Researcher: A tryptophan sits on a strand of our target, a bacterial dehydratase, where an 85-residue minibinder lays a strand of its own.

The target sequence is: MSRALQVGQELEALTPGPVTRTQLALFAGASGDHNPIHIDLDFARAAGMEDVIAHGMLSMAYVGRMLTDAVPIGNLLEWEVRFVAITPVHARPTCRGTVTAIEDDIATIDVRVVLEDGTTTLTGTAKVLVA

The starting binder is: LSRLLIVAAILYAILRAFQQGDPAAADAAFDALVRQTGDPEQVARLRRELAERGDHSEATYRFDGVDIEARVSPDGVTVRARFDR

Folding the sequences together gives this model.
């Protein structure tokens, strides 16, 4: 519950399981982002990748899900992210968040996504209303 | 995954398509926005607004009582949500 947030608190981590080709296909259809780097193995290899890669916005969405598991969606004021590394298909991401400040009933949460191999793929901050 | 998060992802795809000058990608993302929100008039208005602007770094779209703003930077995105009743 958002009223229980404290500076230094770690949110419950979100581990959505491996990124699968089916998930990427469904996300491509839902988002309208049909870039072949996410879909077509031959295209991905011609572009220098070993395999297709996930949409950056998929990781943004996982962070959004972690945040709305911790606070009501109406309290989520903004989140800003930077895409700092690619997520290969079959990678296993973990979303984490740390409350770094609470000021004027607004908590700042540092967010990140880290793959099982230790690679950070996304960093950012969220601002949530606490009452 | 909430429909609001999907709409934000679509706005990102639209903005990137305009920045890259890719009309087929823009059409696919606008079609997705119509499918997800059921509001072809607002989507058509957004298409016209973006076609007239030279700056494609941000867009706002109203869905389900929420104004969703996406702002795209070279390496990331900011999403803001403003709820009303």
């Amino acid at each position: 519950m958002s009223r229980a947030l404290q500076v230094g608190q770690e949110l419950e981590a979100l581990t959505p399981g491996p990124v699968t080709r089916t998930q990427l296909a469904l996300f491509a259809g839902a988002s309208g982002d049909h870039n072949p780097i996410h879909i077509d193995l031959d295209f991905a290899r011609a572009a220098g990748m070993e395999d297709v890669i996930a949409h950056g916005m998929l990781s943004m969405a996982y962070v959004g899900r972690m945040l709305t598991d911790a606070v009501p969606i109406g309290n989520l004021l903004e989140w800003e992210v930077r895409f700092v590394a690619i997520t290969p298909v079959h990678a296993r991401p973990t979303c984490r968040g740390t409350v770094t400040a609470i000021e004027d009933d607004i908590a700042t949460i540092d967010v990140r996504v880290v793959l099982e191999d230790g690679t950070t793929t996304l960093t950012g901050t969220a601002k949530v209303l606490v009452a | 995954l909430s429909r609001l998060l999907i709409v934000a992802a679509i706005l990102y795809a639209i903005l990137r398509a305009f920045q890259q000058g890719d009309p087929a990608a823009a059409d696919a993302a606008f079609d997705a926005l119509v499918r997800q929100t059921g509001d072809p008039e607002q989507v058509a208005r957004l298409r016209r607004e973006l076609a007239e602007r030279g700056d494609h770094s941000e867009a706002t779209y109203r869905f389900d009582g929420v104004d969703i703003e996406a702002r795209v930077s070279p390496d990331g995105v900011t999403v803001r949500a403003r709820f009303d009743r």

Modeller: Every structure here, and every gain, loss or tie, is a computed estimate rather than a measurement. Each round mutates the incumbent, the best binder so far, and is compared with it.

Researcher: On binder strand 3, T78 rests against target E80. What does T78->Y do?

Modeller: Predicted binding is much weaker. The tyrosine still touches target E80 and hydrogen-bonds to target E78, so the contacts don't explain it. Compact threonine may fit the paired strands better.

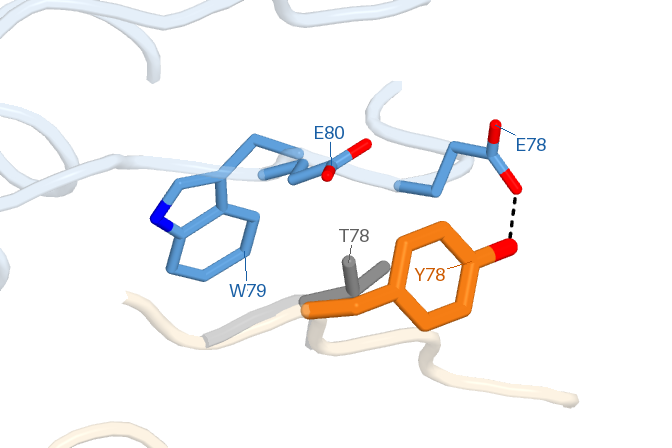
T78->Y beside target E78, W79 and E80, with the old side chain gray, the new one orange and target residues blue. Dashes in these pictures mark polar contacts in a single prediction; the text goes by what most predictions agree on, which may be fewer bonds.

Researcher: And S2->N/A13->D? Binder S2 has no lasting contact, while A13, on helix 1, grazes target S31 and D33.

Modeller: The calculation strongly disfavors the pair. The new aspartate lies near target D33, and the binder shifts. Charge repulsion is plausible, though neither mutation is isolated.

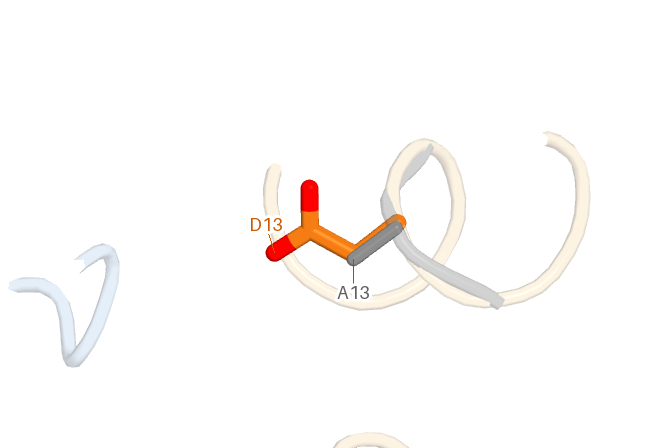
A13->D, with the old binder overlaid on the new pose.

Researcher: R35, on binder helix 2, hydrogen-bonds to the backbone of target G29. What about R35->E?

Modeller: Predicted affinity is about level, and the incumbent stays. The bond disappears while binder L4 picks up target I73, so it seems dispensable or compensated.

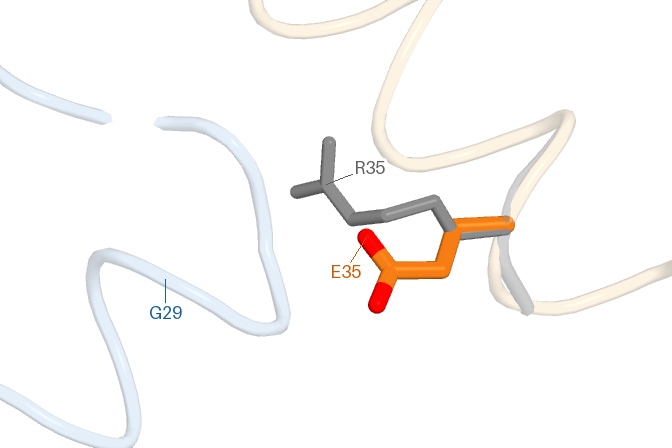
R35->E with target G29.

Researcher: In the binder's loops, L1 touches target R65, and D75 has a salt bridge to target R82 and a backbone bond to target F83. How does L1->Y/D75->Y fare?

Modeller: The calculation has no real preference. Both side-chain contacts go, but the backbone bond survives. New packing of helix 1 against target I73 and F27 may compensate.

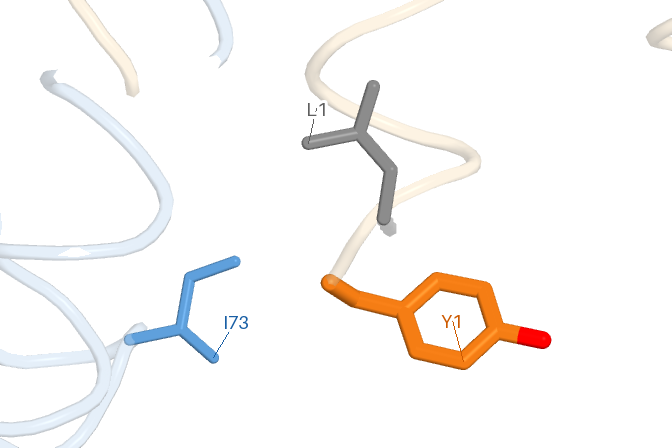
L1->Y near target I73, with the old binder overlaid on the new pose.

Researcher: D75->N/V77->I changes that same aspartate and binder V77, which lies against target M60 and F83. What happens?

Modeller: Predicted binding is essentially unchanged, so neither is kept. Asparagine hydrogen-bonds to target R82, isoleucine also reaches target M57, and both keep their backbone pairing. The salt bridge looks replaceable.

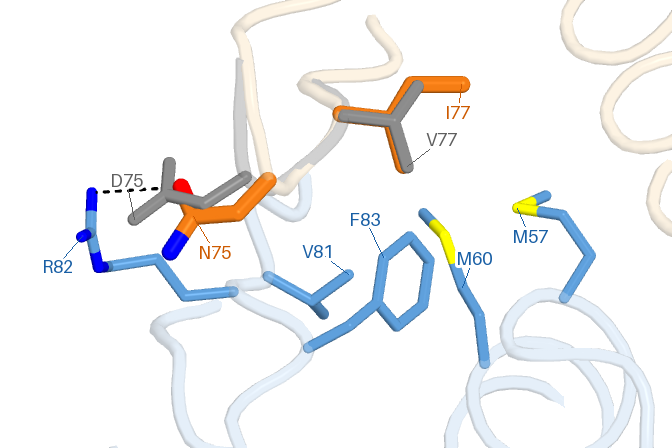
D75->N/V77->I among target M57, M60, V81, R82 and F83.

Researcher: Binder I10 contacts target S31, and binder R80 forms a salt bridge with target E78. What of I10->L/R80->T?

Modeller: It is a far poorer predicted binder. Leucine adds target G32, threonine bonds to target E80, and the pose moves, parting binder Y12 from target F83. Either mutation could be responsible.

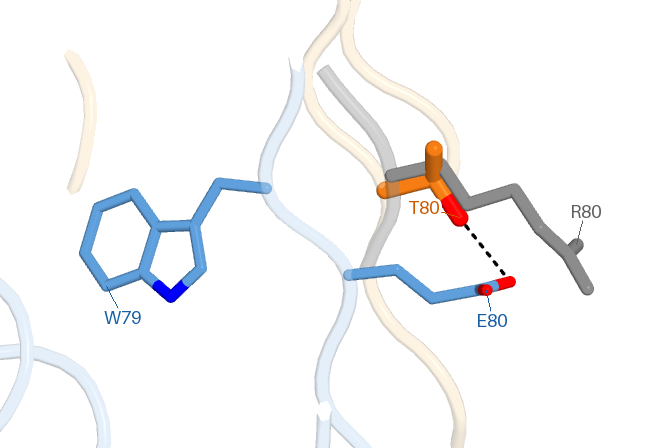
R80->T near target W79 and E80, with the old binder overlaid on the new pose.

Researcher: Y12, on binder helix 1, leans on target M57 and F83. And Y12->F?

Modeller: That brings a large predicted loss. The ring keeps both partners, but the binder shifts and its D75 loses both salt bridge and backbone bond. The hydroxyl may help set the pose, though no partner for it is evident.

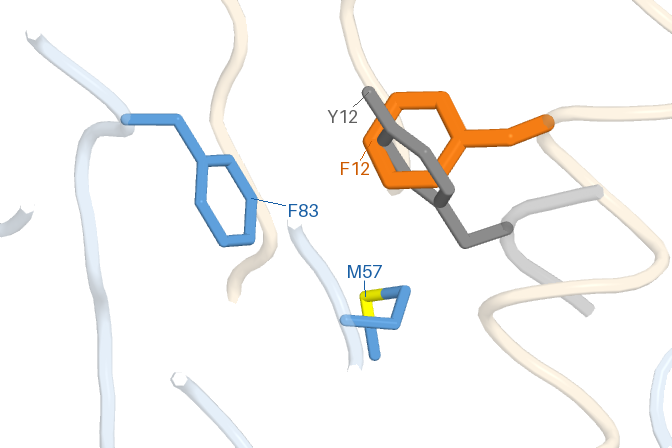
Y12->F with target M57 and F83.

Researcher: Binder Q36, on helix 2, only brushes target A30. What does Q36->D give?

Modeller: Much lower predicted affinity. The local contact stays marginal, yet the pose changes and binder Y12 leaves target M57 and F83. Aspartate, a poor helix former, may unsettle helix 2.

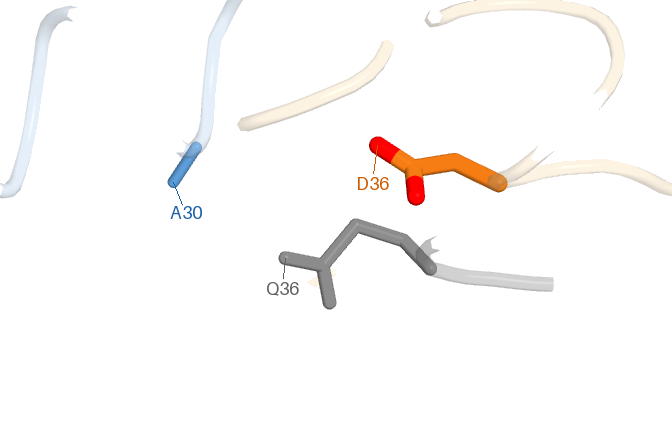
Q36->D with target A30.

Researcher: What about S2->I, where the binder's serine has no regular partner?

Modeller: It is heavily disfavored by the calculation. Isoleucine finds no partner either, and binder D75 loses its bonds to target R82 and F83. The effect seems indirect; perhaps serine helps start helix 1.

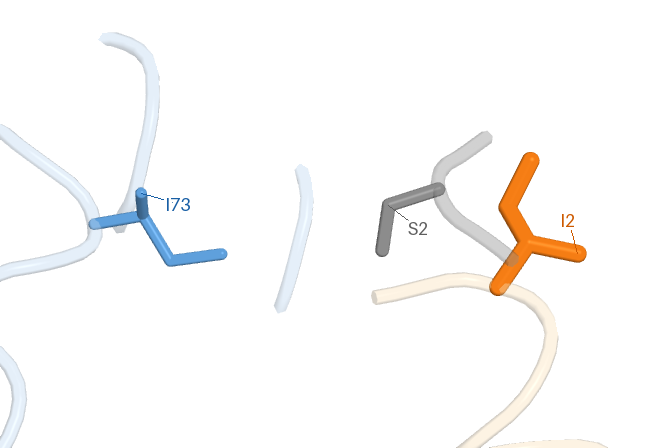
S2->I with target I73.

Researcher: How does T78->E do, replacing the threonine against target E80?

Modeller: Predicted binding is far weaker. The glutamate bridges to target R82, but binder D75 loses its own bridge, and the new charge lies near target E80. Repulsion may compound the cost of losing a small, branched side chain.

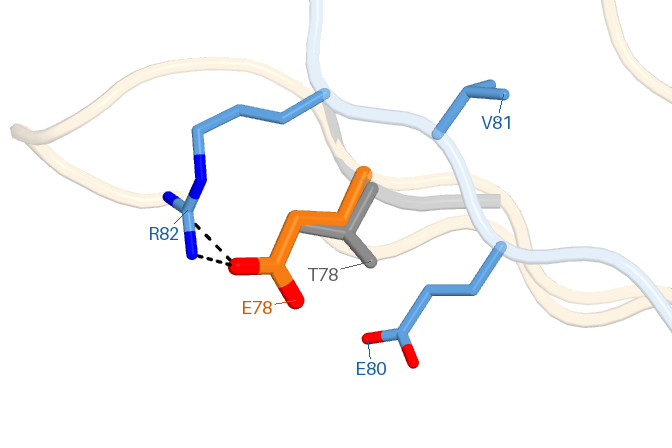
T78->E near target E80, V81 and R82, with the old binder overlaid on the new pose.

Researcher: Binder A8, on helix 1, skims target M57, and binder R80 pairs with the charge of target E78. What of A8->P/R80->Q?

Modeller: This is a better predicted binder and becomes the incumbent. Proline lightly touches target M57 and W79, glutamine hydrogen-bonds to target E78, and helix 1 gains contact with target I73 and S31. The helix may sit better, but the credit cannot be divided.

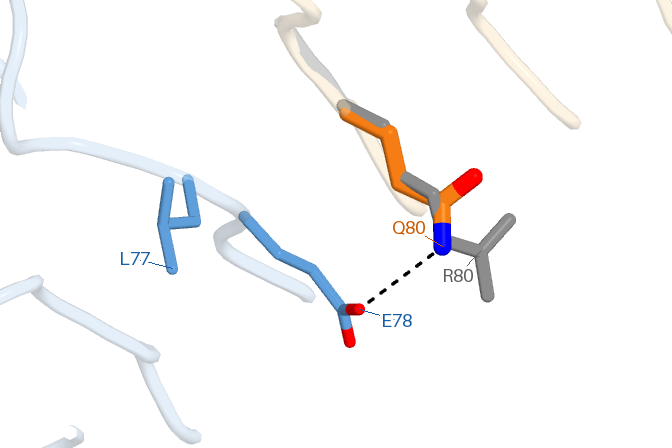
R80->Q with target L77 and E78.

Researcher: Binder L5 lies against target G64, R65 and W79, while A70, on binder strand 2, has no stable contact. And L5->D/A70->L?

Modeller: Predicted affinity is higher, and both carry forward. Aspartate touches target A61, the new leucine grazes target M57, and binder L4 reaches target W79. L4 may replace the lost hydrophobic contact, though which mutation helps is unresolved.

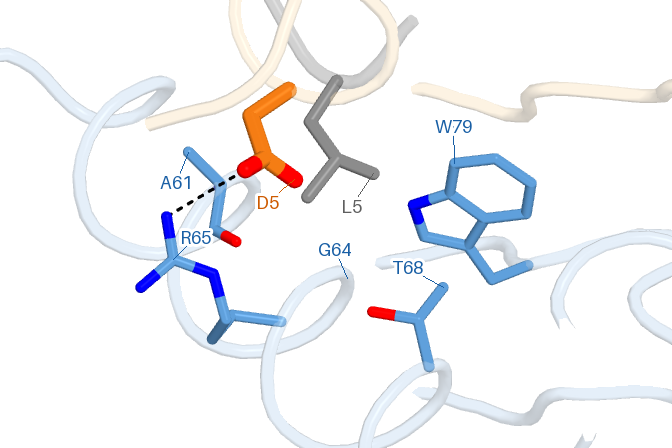
L5->D among target A61, G64, R65, T68 and W79.

Researcher: Binder D5 now touches target A61, and binder A9 meets target F27 and M57. What does D5->Q/A9->K do?

Modeller: The predicted loss is large. Glutamine adds target F27 and lysine bridges to target D33, but the binder shifts and its L4 leaves target I73. Lysine may be too bulky where alanine lets the helix lie close.

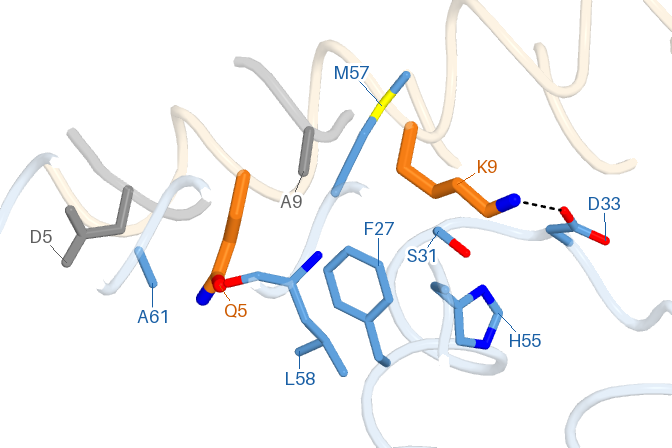
D5->Q/A9->K among target F27, S31, D33, H55, M57 and A61.

Researcher: And Y12->E, with the binder's tyrosine now resting on target M57?

Modeller: Predicted binding is weaker. Glutamate keeps that contact but approaches target D33. Losing the phenol group and bringing like charges together probably both count.

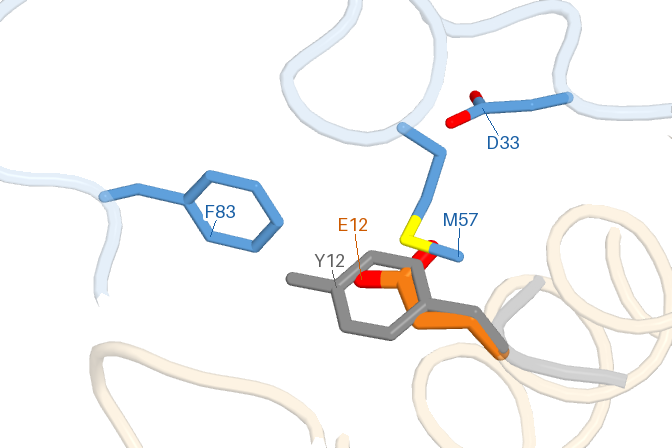
Y12->E with target D33, M57 and F83.

Researcher: Binder L1 now contacts target F27 and A61, and binder D75 contacts target R82 and the F83 backbone. What about L1->V/D75->R?

Modeller: The calculation disfavors it. Valine sits on target T68 instead, and the arginine makes a backbone hydrogen bond with target R82 but loses the pairing with target F83. Either change might cost.

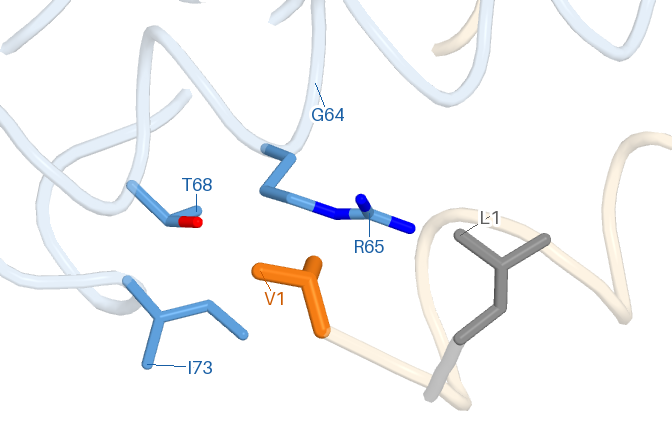
L1->V near target G64, R65, T68 and I73, with the old binder overlaid on the new pose.

Researcher: L1->M/F63->L alters that same leucine and binder F63, on strand 1 with no persistent target contact. The result?

Modeller: A much poorer predicted binder. Methionine keeps target F27 and A61, yet binder D75 loses its backbone pairing. Binder F63 might support the fold, but that is unseparated from the other mutation.

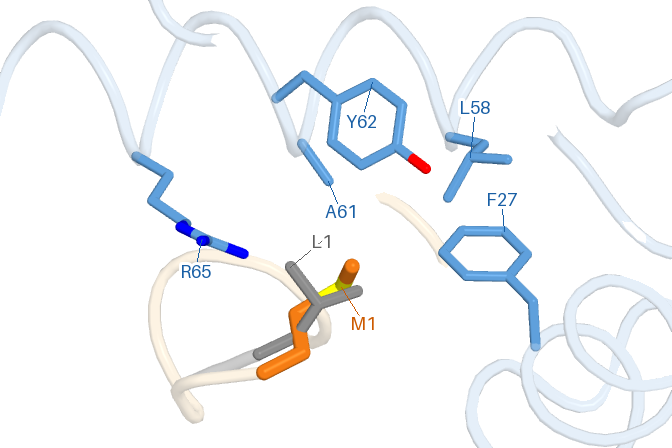
L1->M among target F27, L58, A61, Y62 and R65.

Researcher: What does D75->Q do alone, where the aspartate touches target R82 and pairs with target F83?

Modeller: Predicted affinity is lower. A backbone hydrogen bond with target R82 replaces the pairing, as with arginine. The tyrosine and asparagine designs keep the pairing and tie, suggesting it matters more than the charge.

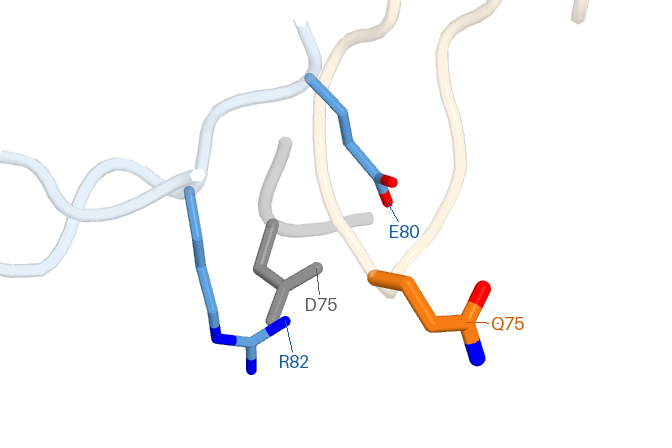
D75->Q near target E80 and R82, with the old binder overlaid on the new pose.

Researcher: Binder L4 covers target I73 and W79, and binder A28 just reaches target G32 and H34. How does L4->D/A28->R fare?

Modeller: It is strongly disfavored by the calculation, which cannot place the binder reliably. A charge against that hydrophobic patch is a plausible cause, but the arginine could also interfere.

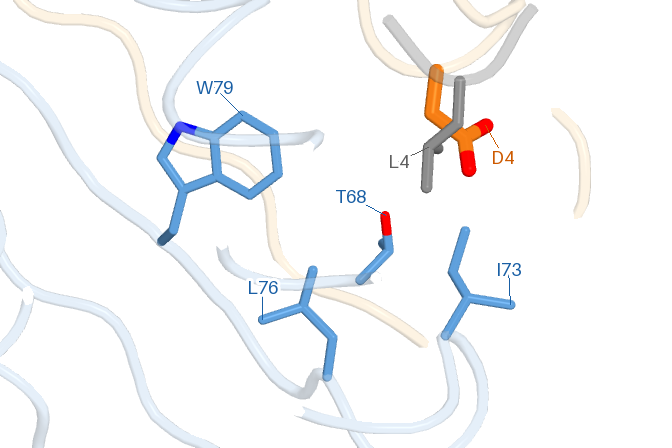
L4->D with target T68, I73, L76 and W79.

Researcher: Binder V77 nestles against target M57, M60 and F83 and pairs with the backbone of target V81. And V77->R?

Modeller: It gives a predicted gain and is kept. Arginine takes over the backbone pairing with target F83 from binder D75, and its side chain bonds to that backbone too. Binder Y12 regains target F83, and binder T78 bonds to target R82. This realignment may outweigh the lost packing and the nearby positive charge of target R82.

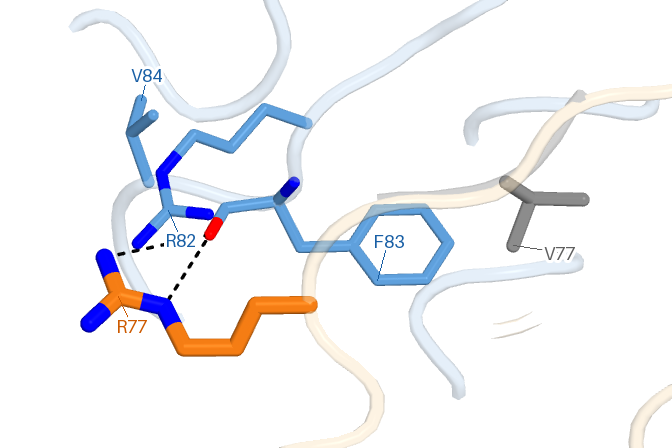
V77->R near target R82, F83 and V84, with the old binder overlaid on the new pose.

Researcher: Which design is best overall?

Modeller: The one carrying L5->D/A8->P/A70->L/V77->R/R80->Q, with far stronger predicted binding than the start and a confidently modelled interface.

Its sequence is: LSRLDIVPAILYAILRAFQQGDPAAADAAFDALVRQTGDPEQVARLRRELAERGDHSEATYRFDGVDIELRVSPDGRTVQARFDR

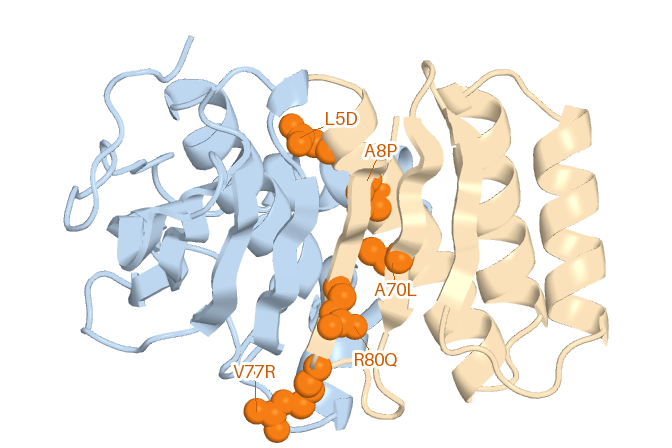
The final complex, with the target pale blue, the binder pale orange and side chains that differ from the start as orange spheres.

Researcher: So what does this target want from a binder?

Modeller: The predictions favor a strand paired backbone to backbone with the target's. Binder R77, V79, A81 and F83 pair with target F83, V81, W79 and L77 respectively, a register two residues along from the start. Binder V79, A81 and F83 give the target's tryptophan hydrophobic cover, while polar side chains meet its charged neighbours: binder D75 and the compact T78 at target R82, binder Q80 at target E80, and binder R82 at target E78.

On helix 1, the favored design has hydrophobic L4 against target I73, and I6 and I10 over the patch of target F27, A30 and S31. It keeps a small residue at binder position 9, and tyrosine at 12 against target M57 and F83.

The predictions argue against acids near target D33 or E80, larger residues at binder position 78, aspartate at 36, and losing the pairing with target F83. They also advise care with binder S2, which seems to matter without any lasting contact. Preferences drawn from paired mutations, including those at binder positions 4 and 9, remain tentative.